Swapping side chains on a minibinder against a DUF1232 domain-containing protein

The surface this binder covered had two characters: an acidic helical stretch near the target's N-terminus and, beside it, a greasy patch where a later helix ran into a loop. The target was a DUF1232 domain-containing protein from the Bacteroidota/Chlorobiota group, and the binder was a helical minibinder of 64 residues.

Target sequence: MGNYGRSEKDRQLTVDELTQGIAPEDEDEILDLVDRKLAERRRKHPIRTLLSDVGLLTRMVRDRTFSLAWSSRAVILGALLYFVLPTDATPDFLPVIGYLDDTVVLGIVIRRLSAEIDNYRLHLARR

Starting binder: SRPERRIRFFRAFRDVILAKLAKNGDGDEDVARLFVRIIRRLAKDSSGELQRAVDEFERALRRR

Predicted starting complex, target first:
């Protein structure tokens, strides 16, 4: 599956680029936009696994009792920024844009941060 | 190359954002402004072409 492999690499590079441009002062604004987008998606087209993943990542960043390195926070914020971009109706004439599926981007980030997510689940279980 | 990939990436996102704002009005304008702020940080170390493209996009957002 050459197209799938190329598309995943391109989406990973997109998250890496966005992550490099994010600063700590952007965090609250990104999270507020995510809340708004989640509310919109819940009403229109709730893809339950997508919304669950966004919710998990948002909780990880907002949980002040969970220790998370900035490099990991920035990657999460990059994926969440990608989620809030208005790409739900990608133009057909821009094939590069057509590979901006939120489900795939979040899947890449979830895989990349699997250790941090496992630690967060343990953190929650200790409560 | 990395600089050429950045310009193509920015232009694709710019076009999508502008098309969405034209259809949906002001609902996504704060998303667009945040996007400009983030990409401008990336443009500081990139070619003048990316910097000019970001400036042009920001001017288009102000005219709305």
């Amino acid at each position: 599956m050459g197209n799938y492999g190329r598309s995943e690499k391109d989406r990973q590079l997109t998250v890496d680029e966005l992550t490099q441009g994010i600063a700590p002062e952007d965090e609250d604004e990104i999270l507020d936009l995510v809340d708004r987008k989640l509310a919109e998606r819940r009403r229109k087209h709730p893809i339950r696994t997508l919304l669950s993943d966004v919710g998990l990542l948002t909780r990880m960043v907002r949980d002040r009792t969970f220790s998370l390195a900035w490099s990991s926070r920035a990657v999460i914020l990059g994926a969440l920024l990608y989620f809030v971009l208005p790409t739900d109706a990608t133009p057909d004439f821009l094939p590069v844009i057509g590979y901006l599926d939120d489900t795939v981007v979040l899947g890449i980030v979830i895989r990349r941060l699997s250790a941090e997510i496992d630690n967060y689940r343990l953190h929650l279980a200790r409560r | 190359s990395r600089p050429e990939r950045r310009i193509r990436f920015f232009r694709a996102f710019r076009d999508v954002i502008l098309a969405k704002l034209a259809k949906n009005g002001d609902g996504d304008e704060d998303v667009a402004r945040l996007f400009v702020r983030i990409i401008r940080r990336l443009a500081k170390d990139s070619s003048g072409e990316l910097q000019r493209a970001v400036d042009e996009f920001e001017r288009a957002l102000r005219r709305r």

At the outset, the binder's first helix lay against the target's L85 and P86 and also reached its E17. The second helix set hydrophobic side chains on the target's I30, L33, L81 and V84, and arginines against its E25, D26 and E29. All structures and outcomes here were computed, and no affinity was measured. Each step was made on the baseline, meaning the best design up to that point, and compared with it.

Step 1. R6Q/V16N/I17L/I38V changed both helices. Binder R6 had formed a salt bridge with target E17 and a hydrogen bond to Q20, while V16 touched target I97, I17 touched P86, and I38 touched G21 and L81. With these swaps, the binder was predicted to grip more tightly, and it became the baseline. The pose shifted: Q6 hydrogen-bonded to target E17, N16 bonded to the backbone of target A89, and L17 stayed on target P86. The smaller V38 added target L18 and I22 to its contacts, perhaps by letting the helix settle closer, though no single swap could be credited.

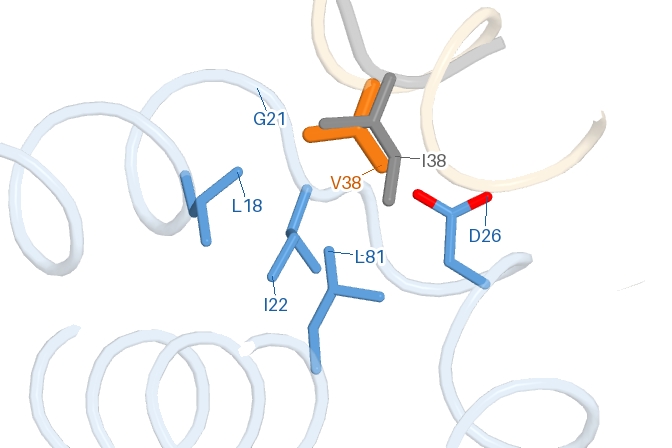
I38V beside target L18, G21, I22 and L81, with the old side chain in gray, the new one in orange and the target's residues in blue. Throughout, dashed lines are the polar contacts of just the one model drawn; the text goes by what most predictions agree on, which may be fewer bonds.

Step 2. R5G/R41I replaced two arginines. Binder R5 had paired with target D10, and binder R41 had paired with target D26 while hydrogen-bonding to the backbone of G21. For predicted binding, the pair was very harmful, and the baseline stayed. No reliable placement emerged. Neither new residue could form a salt bridge, and glycine also tends to loosen a helix, so either swap might have been responsible.

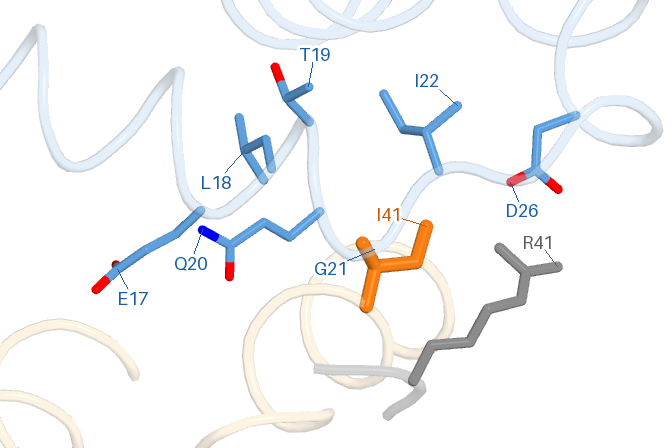
R41I laid onto the earlier design's pose, near target Q20, G21, I22 and D26.

Step 3. F9L/N16E/G27Q/R37K touched four sites. Binder F9 had rested on target T14 and P91, and N16 on target A89. The backbone of binder G27 had bonded to target R36, and binder R37 had bridged target D26 and E29. The effect on modelled binding was a large reduction, so the swaps were dropped. The complex was too uncertain to read. E16 might have been repelled by the acidic target loop, but that was only one of several possibilities.

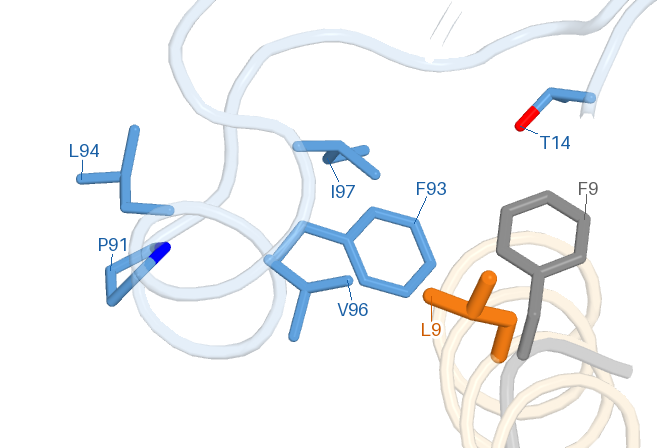
F9L with target T14, P91, F93 and V96.

Step 4. F35L/V38Q altered the hydrophobic face of helix 2. Binder F35 had lain against target L18 and L85, and binder V38 against target L18, G21, I22 and L81. With both in place, the binder was predicted to underperform the baseline badly and was set aside. It had no dependable pose. Plausibly, leucine filled less space than the ring had, while glutamine put a polar amide among greasy neighbours.

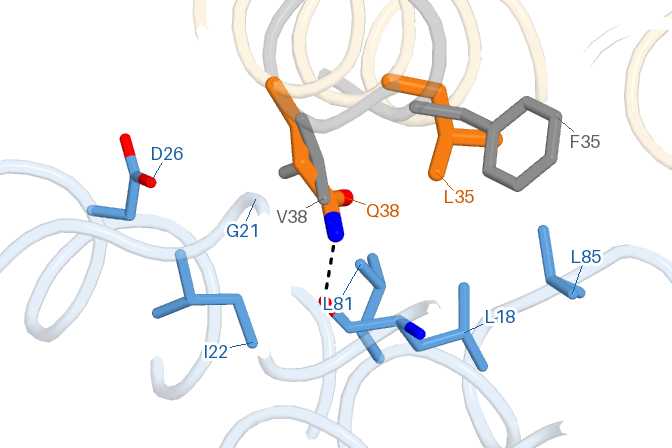
F35L/V38Q with target L18, G21, I22, L81 and L85.

Step 5. F9H was a single swap of the binder ring that had contacted target T14 and P91. The interface was predicted to become weaker, and the baseline held. H9 hydrogen-bonded to target D92 and leaned on F93, which also picked up binder F10, F13 and I39. Meanwhile, binder N16 lost its bond to target A89, and V38 lost target L18. The more polar ring seemed to favor a different arrangement of the loop, whose new contacts did not repay the losses.

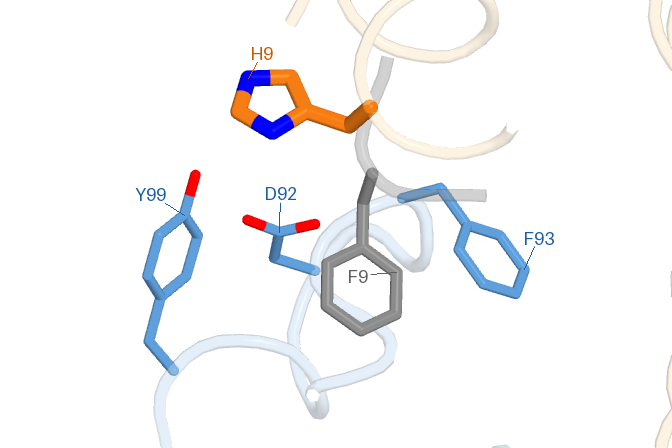
F9H with target D92, F93 and Y99, the old binder laid onto the new pose.

Step 6. F13H made the same substitution one turn along helix 1, where the phenylalanine had touched target L85, A89 and T90. The computed call was far better, and this became the baseline. H13 kept only target L85. Binder F9 left target P91 and gained E17 and L18, and binder N16 met target D88. The smaller ring may have let helix 1 sit better against the target's N-terminal helix, although the contacts alone did not explain so large a gain.

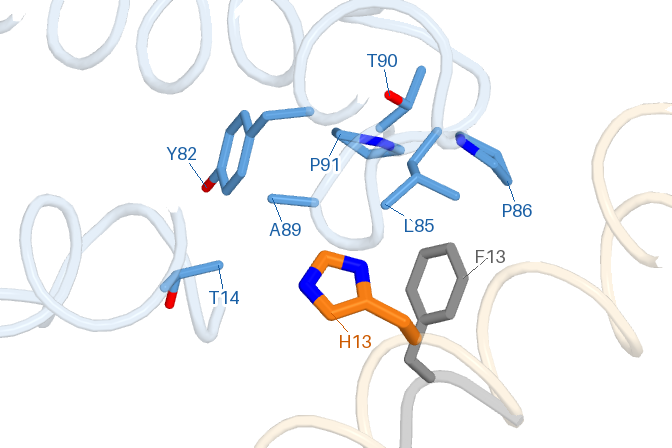
F13H with target L85, P86, A89, T90 and P91.

Step 7. Q6Y/G27D/D30S/V31F came next. Binder Q6 had hydrogen-bonded to target E17, G27 had grazed target R36, D30 had paired with that same arginine, and V31 had sat on target L33 and V84. The variant was expected to hold the target far more loosely than the baseline and was discarded. D27 took over the salt bridge, F31 reached across target L81, V84, L85, P86 and F93, and Y6 moved to target V96. The pose shifted, and binder R5 and F9 lost their hold on target L13, T14 and E17. The bulky rings may have pulled the binder away from that helix.

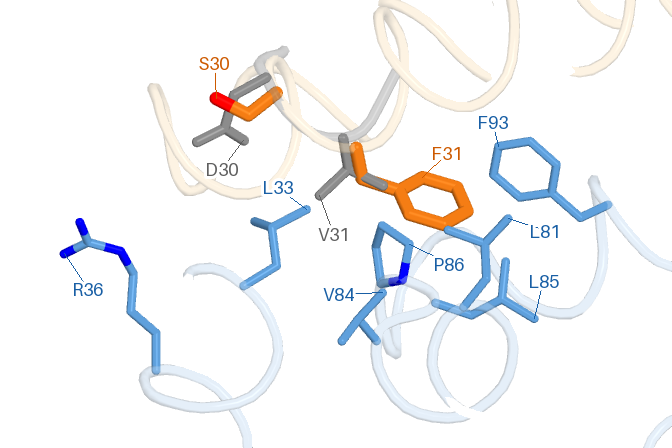
D30S/V31F with target L33, R36, L81, V84, L85, P86 and F93.

Step 8. R5Q/L17V/K23R/L34Y was spread across the interface. Binder R5 had contacted target L13 and E17, L17 had rested on target P86, and K23 had just brushed target D92. Binder L34 had nestled among target D26, E29, I30 and L81. The set was severely harmful to predicted binding and was not kept. No convincing complex formed in the model. Tyrosine could have crowded the site around position 34, though the shorter V17 and the lost charge at position 5 were also suspects.

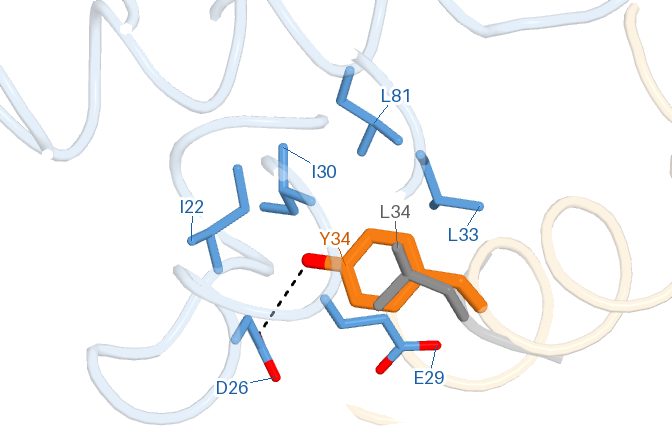
L34Y with target D26, E29, I30, L33 and L81.

Step 9. K23W/R41Y exchanged two positive side chains for aromatics. Binder K23 had made only glancing contact with target D92, whereas R41 had engaged target G21, A23 and D26. The predicted effect was a steep drop in binding, leaving the baseline unchanged. The binder's position could not be established. Losing the arginine's salt bridge seemed the likelier cause, but the tryptophan could not be cleared.

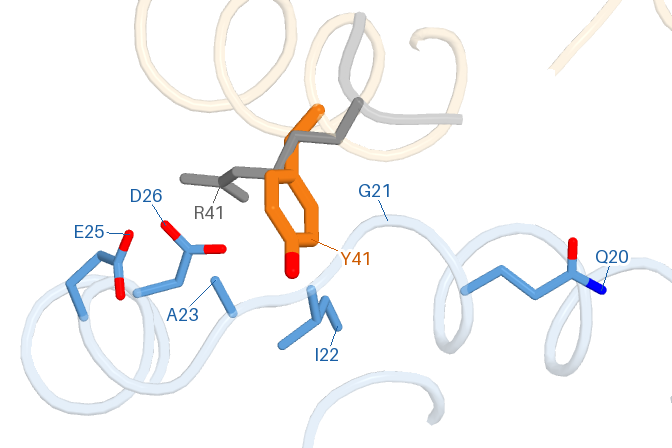
R41Y laid onto the earlier design's pose, near target G21, A23, E25 and D26.

Step 10. L17I/V31A/L34F/L42M reshaped four hydrophobic side chains. Binder L17 had touched target P86, V31 had touched target L33 and V84, L34 had lain among target D26, E29, I30 and L81, and L42 had met target E17 and Q20. This binder fell far short of the baseline in the prediction and was dropped. I17 kept target P86, A31 gave up target L33 while F34 gained it, and M42 lost target Q20. Binder Q6, H13 and R37 also lost their links to target E17, L85 and D26, respectively. Redistributing the bulk probably disturbed the fit of both helices.

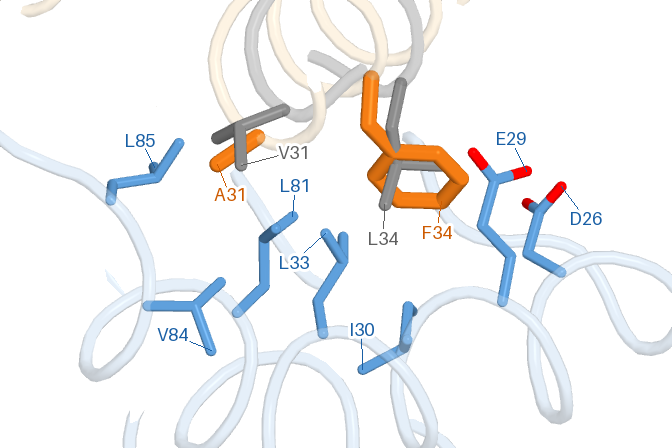
V31A/L34F with target E29, I30, L33, L81 and V84.

Step 11. L17A shortened the binder leucine that had rested on target P86. The modelled interface became much weaker, so the leucine stayed. This swap alone left the binder without a trustworthy pose. Alanine was probably too short to cover the proline ring, and the leucine may also have supported the binder's own helix packing.

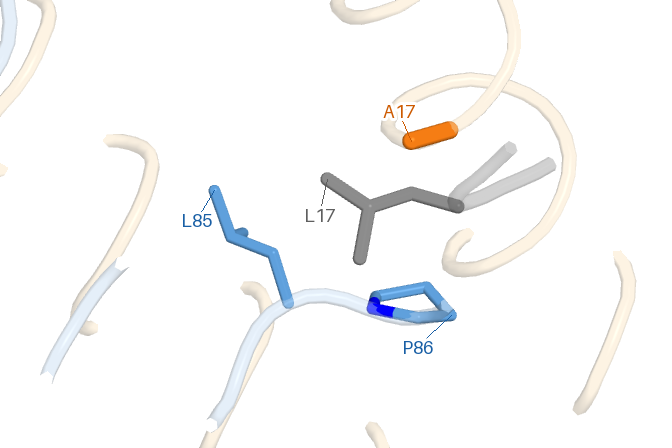
L17A laid onto the earlier design's pose, beside target L85 and P86.

Step 12. N16D/L17F changed neighbouring residues that had touched target D88 and P86, respectively. The prediction came out far worse, and the baseline remained. D16 moved to target P86, and F17 covered both L85 and P86. Elsewhere, binder F9 lost target E17 and binder F35 lost target L18. The ring may have propped the binder up, or the new negative charge may have sat poorly near target D88.

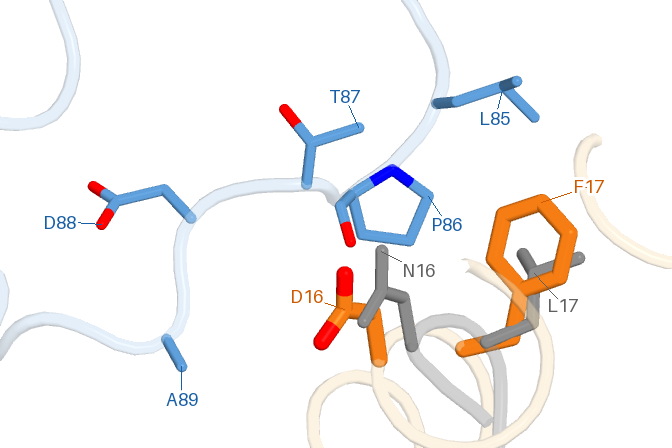
N16D/L17F with target L85, P86, T87 and D88.

Step 13. R5F/F9M altered the start of helix 1. Binder R5 had touched target L13 and formed a salt bridge with E17, while binder F9 had lain on target T14, E17 and L18. The binder was now predicted to grip much more tightly, and it took over as the baseline. F5 spread across target D10, L13, T14 and E17, and M9 kept target T14 and E17. Binder R2 also pressed against target E17, and R41 gained a salt bridge to target E25. A broad ring with a flexible neighbour likely suited this helical surface, though the two swaps were not separated.

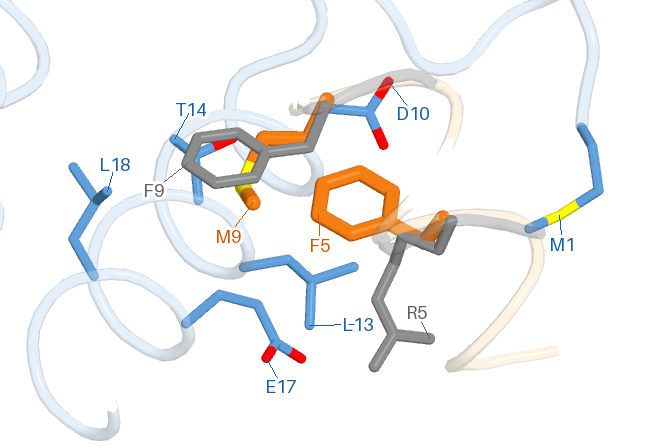
R5F/F9M with target D10, L13, T14, E17 and L18.

Step 14. F5N/V31M/R37K/R41F involved both helices. Binder F5 had covered target D10, L13, T14 and E17, and V31 had met target L33 and V84. Binder R37 had paired with target D26 and E29, and R41 with target E25 and D26. The combination did heavy damage to predicted binding and was rejected. The model offered no clear arrangement. Giving up the ring at position 5 and the charge at position 41 could have loosened two anchors at once.

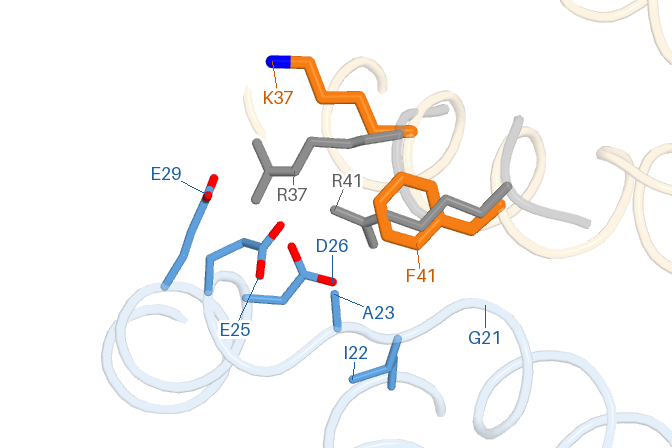
R37K/R41F laid onto the earlier design's pose, near target G21, E25, D26 and E29.

Step 15. A12R/D30R added two arginines. Binder A12 had had no consistent partner on the target, and binder D30 had formed a salt bridge with target R36. The effect on computed binding was a reduction, so the baseline stood. R12 paired with target D88 but came close to the target's R6. R30 paired with target E29 and D32 and touched L33, but lay near target R36. Each arginine thus met both opposite and like charges, and repulsion at either site might have outweighed the gains.

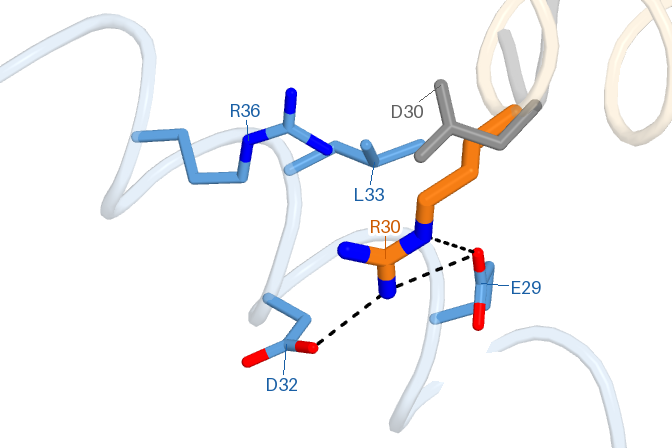
D30R with target E29, D32, L33 and R36.

Step 16. D30R was made on its own, again replacing the aspartate that had paired with target R36. With it in place, the binder roughly matched the baseline in predicted binding and was not adopted. R30 made the same contacts as in step 15, and binder D28 lost its bridge to target R36. The gains and losses apparently cancelled, which pointed to A12R as the source of the previous drop, at least alongside R30.

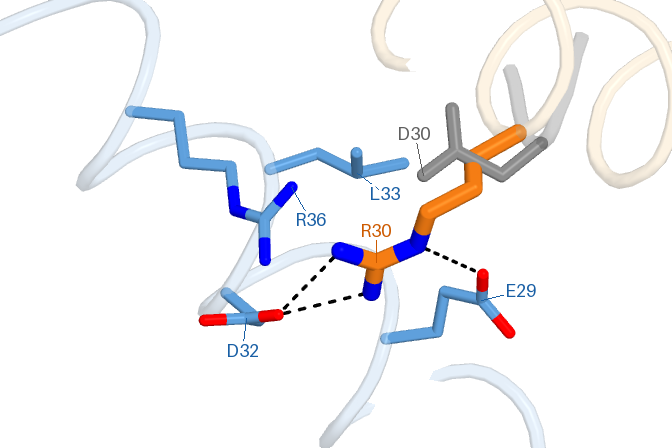
D30R as a single swap, with target E29, D32, L33 and R36.

Step 17. F35P/R41L changed two residues of helix 2. Binder F35 had contacted target L18 and L85, and binder R41 had engaged target G21, A23, E25 and D26. The interface was predicted to weaken sharply, and the baseline was retained. No pose could be trusted. Proline probably disrupted the helix as well as removing the ring, and leucine could not replace the arginine's polar bonds.

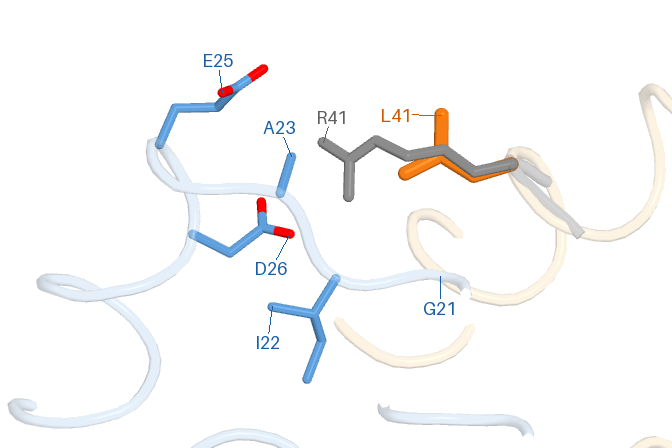
R41L laid onto the earlier design's pose, near target G21, A23, E25 and D26.

The best design overall came from step 13 and carried R5F/R6Q/F9M/F13H/V16N/I17L/I38V. It was predicted to bind far better than the starting binder, with a confidently modelled interface.

Final binder: SRPEFQIRMFRAHRDNLLAKLAKNGDGDEDVARLFVRVIRRLAKDSSGELQRAVDEFERALRRR

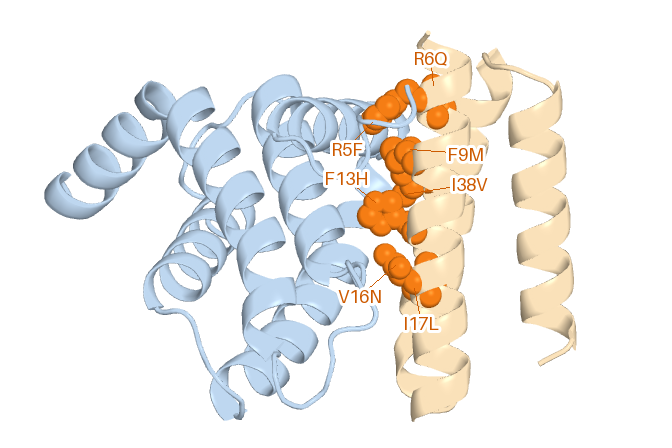
The whole final complex, with the target in pale blue, the binder in pale orange and the side chains that differ from the start as orange spheres.

On helix 1, the predictions favored phenylalanine at binder position 5 together with methionine at 9, covering the target helix from D10 to E17. They also favored histidine over phenylalanine at 13, against target L85, and a medium-sized aliphatic residue such as leucine at 17, against target P86. The amides Q6 and N16 supplied hydrogen bonds, though their separate worth was unknown.

On helix 2, the predictions favored the hydrophobic row of binder V31, L34, F35 and V38 over target L18, I30, L33, L81, V84 and L85, with R37 and R41 facing the target's acidic E25, D26 and E29. Every variant that replaced R41 or R37 was predicted to bind far worse, although each carried other swaps too. Binder position 30 tolerated either aspartate or arginine.

The clearest swaps to avoid in these predictions were alanine at binder position 17 and histidine at 9, followed by arginine at 12. Aromatics at 17, 31 or 34, a polar residue at 38, and loss of the ring at 35 also looked unfavorable, but were only seen in combinations.